Client: My target is a plasmid stabilization protein from Burkholderiales: MSGNFKVRYTDEARNDLIELFDFLLQEAETIEDFDHAQDAIDTLRDEVEHRLGRAPFLYRKSSAGSVFQRELIIPLRGRGYVALYEIENAGTVTVLALRHQREDDYH
The starting nanobody is: EVQLVESGGGLVQAGGSLGLSCSASGLSISRYTLGWYRQAPGKQREFVARISPLDYTVYADTVKGRFTISRDNAKNTVYLQMNSLKPEDTAVYYCSSFDLFGNGYWGQGTLVTVSS

Predicted starting complex, target first:
């Protein structure tokens, strides 16, 4: 199997994804807006799983985390997202948290 | 095994009210978007209402101001309160659920008949 890491999410990361979804829903007025928010989250999830499933060692260590914690930055639809993750073993990556990339992340 | 079971359907006069419930088993609704859809005889199924995991709601234009979707995570149940009912609200009402990881489920439906 090429790119053979199984990607899993902690309960905290699953809740973070829900919060990101509901943030996008704050401006939604129609079912189409709701569907667009859902599609954005589906795309984010797919990007996280694709990148971390193939090459989790490519991304840099978190400045605030343990030696095993790393960050993946995903630009998507004019927004930035950050996935905090660990490589648990040779076959498993665990996503620990998800958030918006903030402007102050560059300061 | 995941099941969604609707209840509360029945016959009601125009102008009346009716509350529907959808009880879930085999999943915790707290992480799910929940919805109500309806299908009248000879028509395609149409959207009625949705509620996100953190209680953001959207409604079809035809029911706004008359119907209210809500949830009770402790009882694992989603509700549809229907007020000011009209004969065109007559349909089989279906509960739905889906999460942000591709899992989705439908109930069997409950019939609501609104008489003139």
């Amino acid at each position: 199997m090429s790119g053979n890491f199984k990607v899993r999410y902690t309960d905290e990361a699953r809740n973070d994804l829900i919060e990101l979804f509901d943030f996008l829903l704050q401006e939604a007025e129609t079912i189409e807006d709701f569907d667009h928010a859902q599609d954005a989250i589906d795309t984010l999830r797919d990007e996280v799983e694709h990148r971390l499933g193939r090459a989790p060692f490519l991304y840099r260590k978190s400045s605030a985390g343990s030696v095993f914690q790393r960050e993946l930055i995903i630009p998507l639809r004019g927004r930035g997202y950050v996935a905090l993750y660990e490589i648990e073993n040779a076959g498993t990556v665990t996503v620990l948290a998800l958030r918006h990339q903030r402007e102050d992340d560059y300061h | 095994e995941v099941q969604l079971v609707e209840s509360g359907g029945g016959l009601v006069q125009a102008g009346g009210s009716l509350g529907l419930s959808c009880s879930a088993s085999g999943l915790s609704i707290s992480r799910y978007t929940l919805g109500w859809y309806r299908q009248a005889p000879g028509k395609q199924r149409e959207f009625v209402a949705r509620i996100s995991p953190l209680d953001y709601t959207v409604y079809a234009d035809t029911v706004k101001g008359r119907f209210t979707i809500s949830r009770d995570n402790a009882k694992n149940t989603v509700y549809l309160q229907m007020n000011s009912l009209k004969p065109e609200d007559t349909a089989v009402y279906y509960c739905s659920s889906f999460d942000l990881f591709g899992n989705g489920y439908w109930g069997q439906g409950t019939l609501v008949t609104v008489s003139s």
How does it sit?

Consultant: Every structure and binding outcome here is predicted, and none is measured. Numbering runs sequentially along each chain, without an antibody scheme. The nanobody lies across a largely helical face. Its CDR1 reaches target Asp11 through Ile18, CDR2 spans target Ile18 through Asp35, and CDR3 sets Leu100 and Phe101 around target Leu17 and Arg45.

Client: What does the swap S52A do?

Consultant: Predicted affinity increases. In CDR2, Ala52 gives up serine's hydrogen bond to target Asp22 but still rests against target Phe34. A small nonpolar group may suit that aromatic neighbor better. This becomes the parent sequence, the best so far, against which new designs are compared.

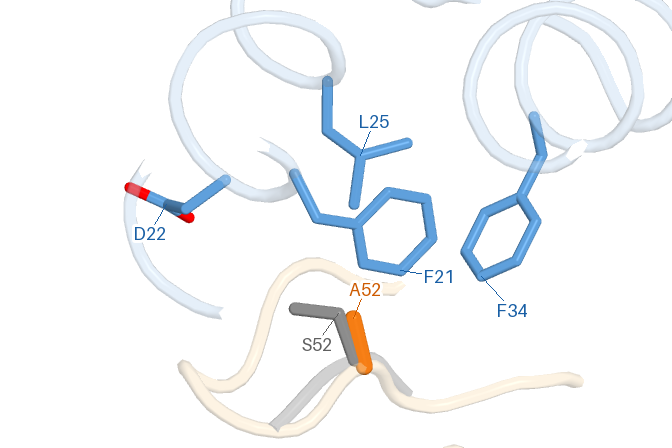
S52A near target Asp22 and Phe34, with the old side chain gray, the new one orange and target residues blue. These views use one predicted model apiece and draw its polar contacts as dashes; only those that persist from model to model count as bonds in the text.

Client: And A52S with G104S?

Consultant: Computed binding goes down. Ser52 regains its bond to target Asp22, while binder Tyr56 trades target Phe34 for Gln26. Position 104 in CDR3 has no lasting contact either way. This fits a preference for Ala52, which stays, though G104S may contribute.

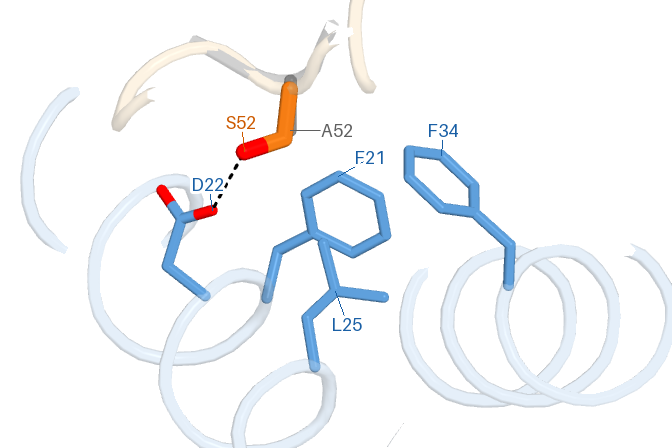
A52S near target Asp22 and Phe34.

Client: What about D55G with Y56K?

Consultant: This design is predicted to bind more tightly. Lys56 loses tyrosine's contact with target Phe34 but still lies against target Leu25 and Ala28, hydrogen bonding to the latter's backbone. Neither residue at 55 steadily touches the target. A more positive CDR2 may suit this acidic surface, though neither swap can be credited alone. Both join the parent sequence.

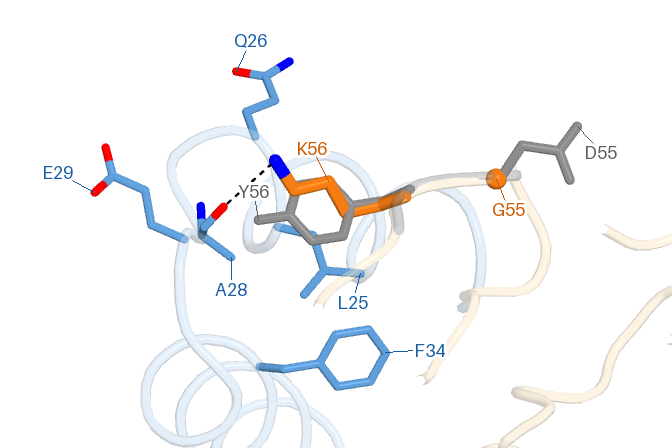
Y56K and D55G near target Leu25, Ala28 and Phe34.

Client: How does V58K fare?

Consultant: Predicted affinity decreases sharply, and no reliable binding arrangement emerges. Val58 nestles against target Thr30, Ile31 and Phe34, a mostly nonpolar patch that probably accommodates a long, charged side chain poorly. Valine stays.

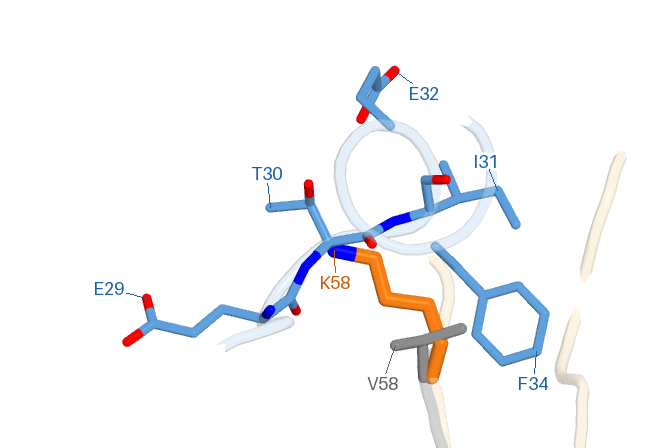
V58K laid onto the earlier design's pose, near target Thr30, Ile31 and Phe34.

Client: And K56E with G102R?

Consultant: The pair is predicted to bind more weakly and is dropped. Glu56 trades target Ala28 for a hydrogen bond to Gln26 and brings negative charge near target Asp22. Arg102 in CDR3 forms a salt bridge with target Asp42 but approaches the positive target Arg45, which loses its bond to binder Leu100's backbone. Either repulsion could be responsible.

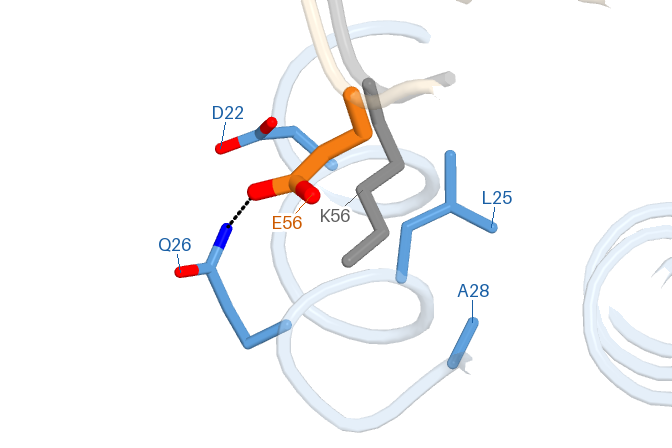
K56E near target Asp22, Gln26 and Ala28.

Client: What happens with R31Y and L54F?

Consultant: Computed binding goes down steeply, so neither is kept. Arg31 in CDR1 makes a salt bridge to target Asp11, hydrogen bonds to Asn15 and leans on Arg14 and Ile18. Tyrosine retains only Ile18. Phe54 touches target Ile18, Glu19 and Asp22, as leucine does. The lost polar network is the likelier cause, but the swaps aren't separated.

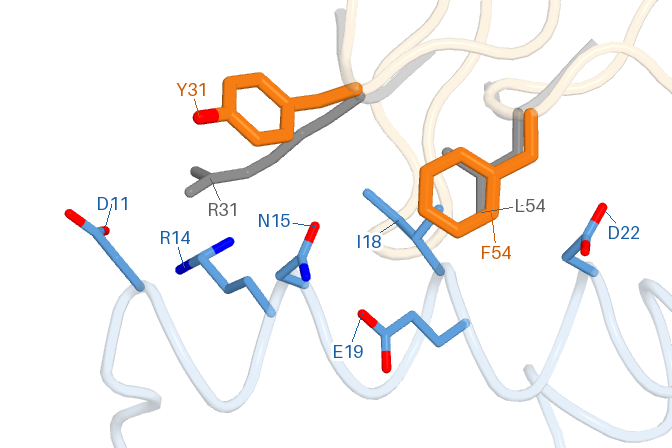
L54F and R31Y near target Asp11, Asn15, Ile18 and Asp22.

Client: And G102K?

Consultant: Predicted affinity is essentially unchanged, and glycine stays. Where Gly102 only grazes target Arg45, lysine lies against it and forms a salt bridge with target Asp46. Attraction and repulsion may cancel.

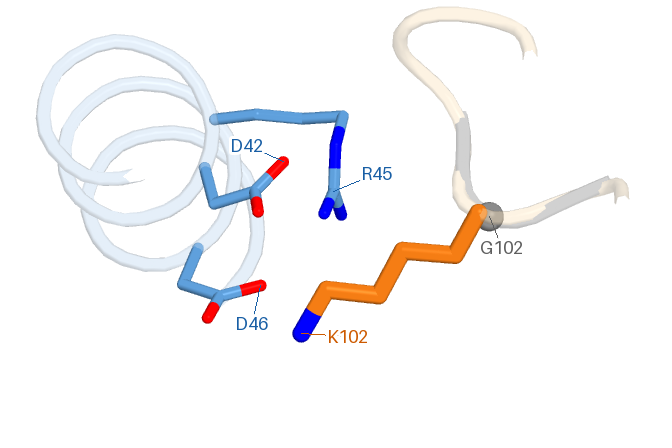
G102K near target Arg45 and Asp46.

Client: What about A52I with L54F?

Consultant: The design is predicted to bind much more weakly, with no dependable placement, and is discarded. Ala52 sits against target Phe34, and Leu54 against target Ile18, Glu19 and Asp22. Enlarging both may crowd the interface.

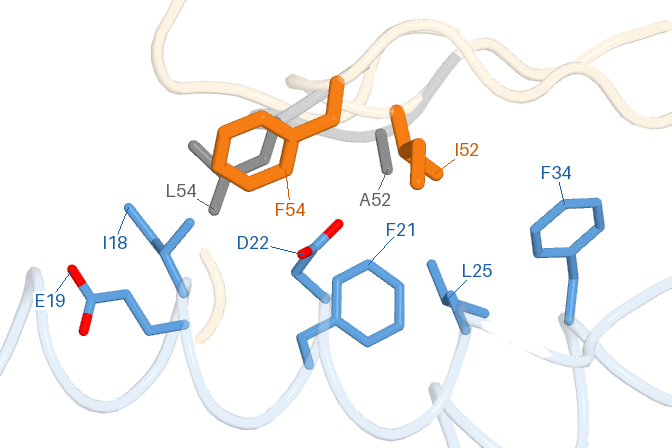
A52I and L54F near target Ile18, Asp22 and Phe34.

Client: How about P53N?

Consultant: Predicted affinity decreases greatly. Pro53 touches target Ile18 and Phe21, whereas asparagine reaches only Ile18. Binder Arg31 also stops leaning on target Arg14, and Lys56 shifts from target Leu25 to Phe34. Proline stays, probably supplying both a snug nonpolar fit and the shape of CDR2.

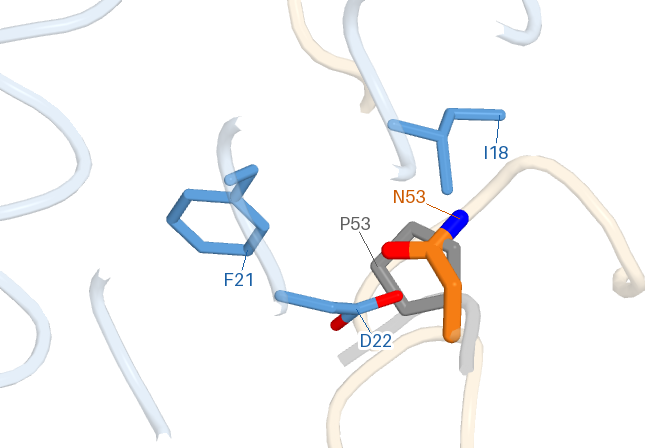
P53N near target Ile18 and Phe21.

Client: And K56R with F98S?

Consultant: Computed binding holds about level, so the parent sequence stands. Arg56 leaves target Ala28, keeps Leu25, touches Gln26 and engages Asp22 through a salt bridge and a backbone hydrogen bond. Ser98 in CDR3 loses phenylalanine's contact with target Gln38. Both swaps may be harmless, or they may offset each other.

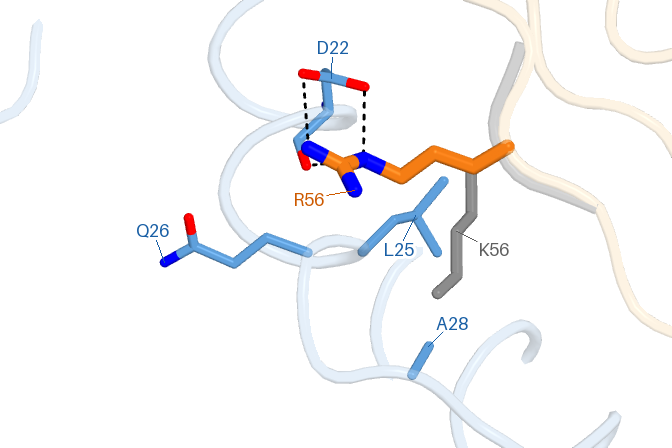
K56R near target Asp22, Leu25, Gln26 and Ala28.

Client: What do R50F and P53I do?

Consultant: Together they are predicted to bind far more weakly and are set aside. Phe50 in CDR2 keeps target Ile31 and Phe34 but loses arginine's salt bridge to Asp35. Ile53 misses target Phe21. Binder Arg31 also loses target Asn15 and Ile18, and Ala52 loses target Phe34. Given P53N, replacing proline is a plausible cause.

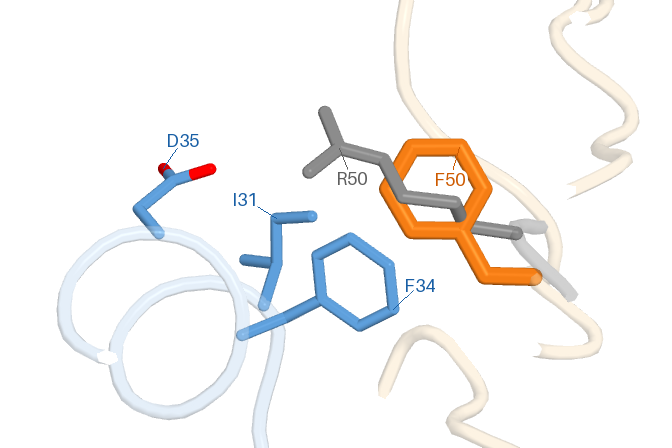
R50F near target Ile31, Phe34 and Asp35.

Client: And F101W?

Consultant: Predicted affinity hardly moves. Tryptophan meets the same target residues as phenylalanine: Tyr9, Arg14, Leu17 and Arg45. Either ring seems able to cover this mix of nonpolar and arginine side chains. Phe101 remains.

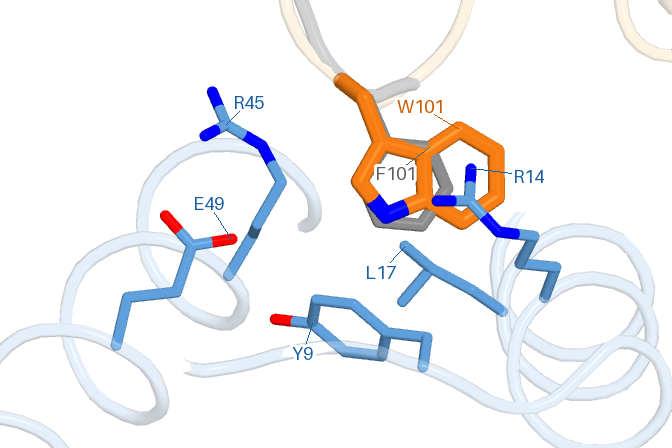
F101W near target Tyr9, Arg14, Leu17 and Arg45.

Client: What about A52R with V58I?

Consultant: Computed binding goes down sharply, and the complex has no trustworthy pose. Ala52 and Val58 both touch target Phe34, and both stay. Arginine probably overfills the space at 52, although the larger Ile58 could contribute.

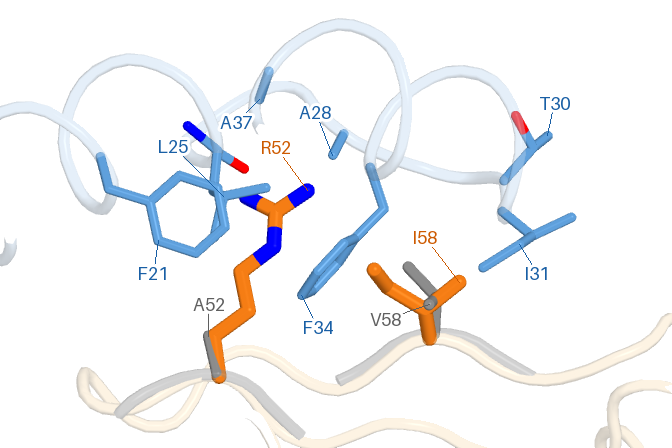
V58I and A52R laid onto the earlier design's pose, near target Ile31 and Phe34.

Client: How does R50Q compare?

Consultant: It is predicted to bind about as tightly, and isn't adopted. Gln50 keeps target Phe34 but loses Ile31 and the Asp35 salt bridge, while binder Val58 picks up target Glu29. That bridge appears dispensable.

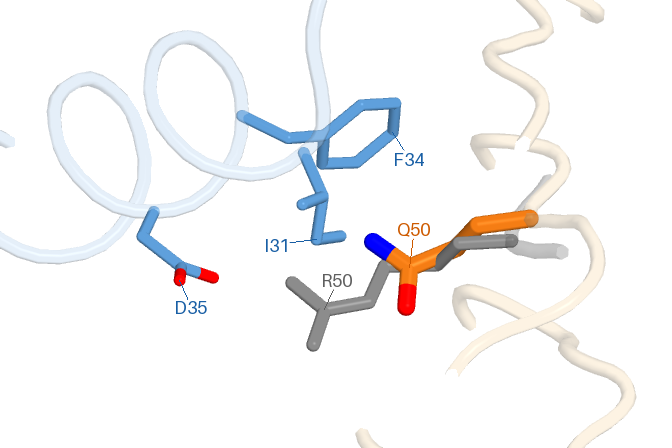
R50Q near target Ile31, Phe34 and Asp35.

Client: And R31T with V58H?

Consultant: Predicted affinity decreases steeply, so both are dropped. Thr31 keeps only target Ile18, and His58 only target Phe34. Binder Thr33 and Ala52 also lose target Phe34, and Arg50 loses target Ile31. Losing the arginine's network or valine's compact fit could each explain it.

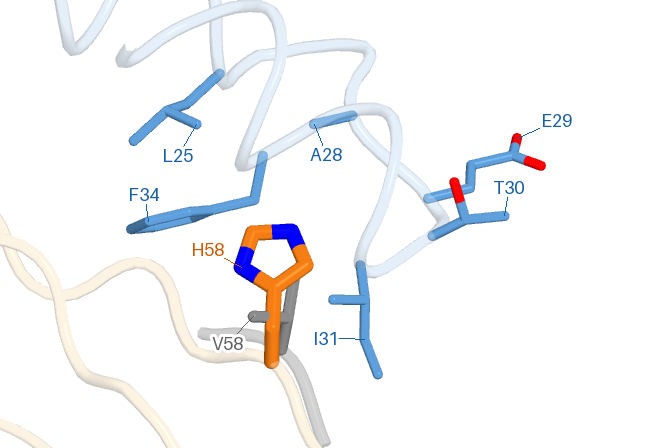
V58H near target Thr30, Ile31 and Phe34.

Client: What about L100V with F101T?

Consultant: This pair is predicted to bind much more weakly and isn't kept. Val100 retains leucine's contacts with target Leu17, Ile18, Phe21 and Ile41, but the backbone bond to Arg45 goes. Thr101 hydrogen bonds to target Arg14 and still touches Tyr9, yet loses Leu17 and Arg45. Binder Arg50 also loses target Ile31. The smaller side chains probably leave this patch underfilled.

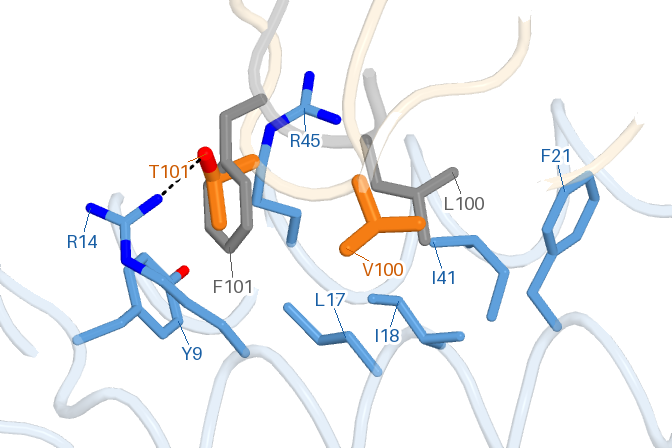
L100V and F101T near target Arg14, Leu17, Phe21 and Arg45.

Client: And L100V with F101Q?

Consultant: Computed binding goes down, though less drastically, and the parent sequence stays. Val100 now keeps the backbone bond to target Arg45 but misses Phe21. Gln101 touches only target Arg45. Preserving that bond may soften the loss, but valine's own effect remains unknown.

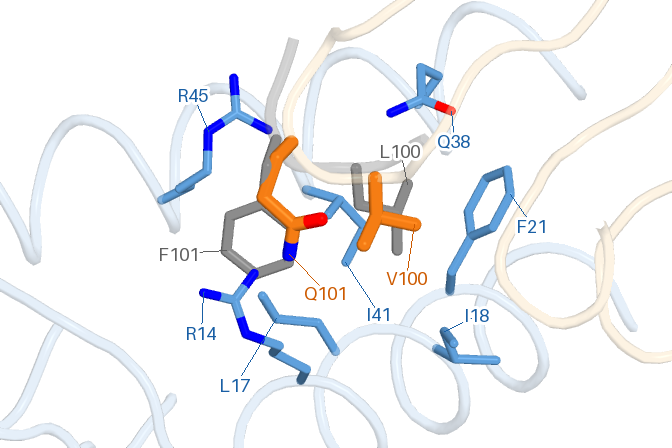
L100V and F101Q near target Leu17, Phe21 and Arg45.

Client: How about R50S?

Consultant: Predicted affinity stays about the same, and Arg50 remains. Ser50 keeps only target Phe34. Binder Lys56 gains target Phe34, Val58 trades target Ile31 for Glu29, and Leu100 loses its bond to target Arg45. Neither that bond nor the bridge to target Asp35 seems essential by itself.

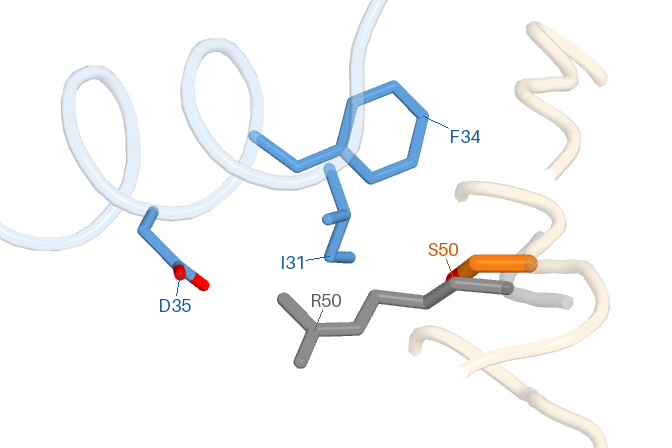
R50S near target Ile31, Phe34 and Asp35.

Client: And F98N?

Consultant: Computed binding is little changed, and the swap isn't retained. Phe98 rests on target Gln38, which asparagine merely brushes. That contact seems to add little.

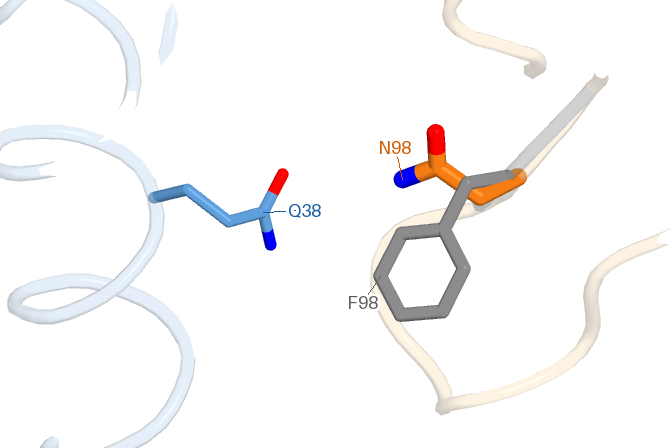
F98N near target Gln38.

Client: Which design is best overall?

Consultant: The one carrying S52A, D55G and Y56K. It is predicted to bind far more tightly than the start, with a confidently modelled interface. Its sequence is: EVQLVESGGGLVQAGGSLGLSCSASGLSISRYTLGWYRQAPGKQREFVARIAPLGKTVYADTVKGRFTISRDNAKNTVYLQMNSLKPEDTAVYYCSSFDLFGNGYWGQGTLVTVSS

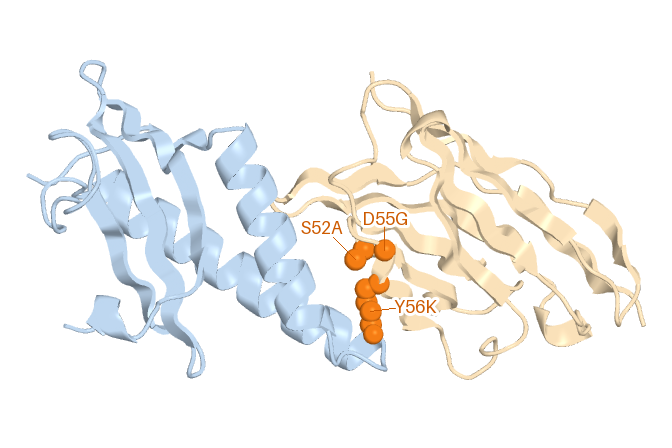
The final complex, with the target pale blue, the binder pale orange and side chains that differ from the start as orange spheres.

Client: What does this target want from a binder?

Consultant: The predictions favor a close nonpolar fit: small Ala52 and compact Val58 against target Phe34, and Pro53 against target Ile18 and Phe21. In CDR3, they favor Leu100 alongside an aromatic residue at 101, covering target Leu17. They also favor keeping Arg31 for target Asp11 and Asn15, keeping Leu54, and pairing Gly55 with a positive residue at 56, though that evidence comes from combined swaps.

Binder positions 50, 98 and 102 tolerate some polar replacements without a predicted gain, and an added salt bridge doesn't guarantee one. The predictions argue against replacing Pro53 or putting lysine at 58 and, less certainly, against bulk at 52 or 54, negative charge at 56, and shrinking 100 and 101 together.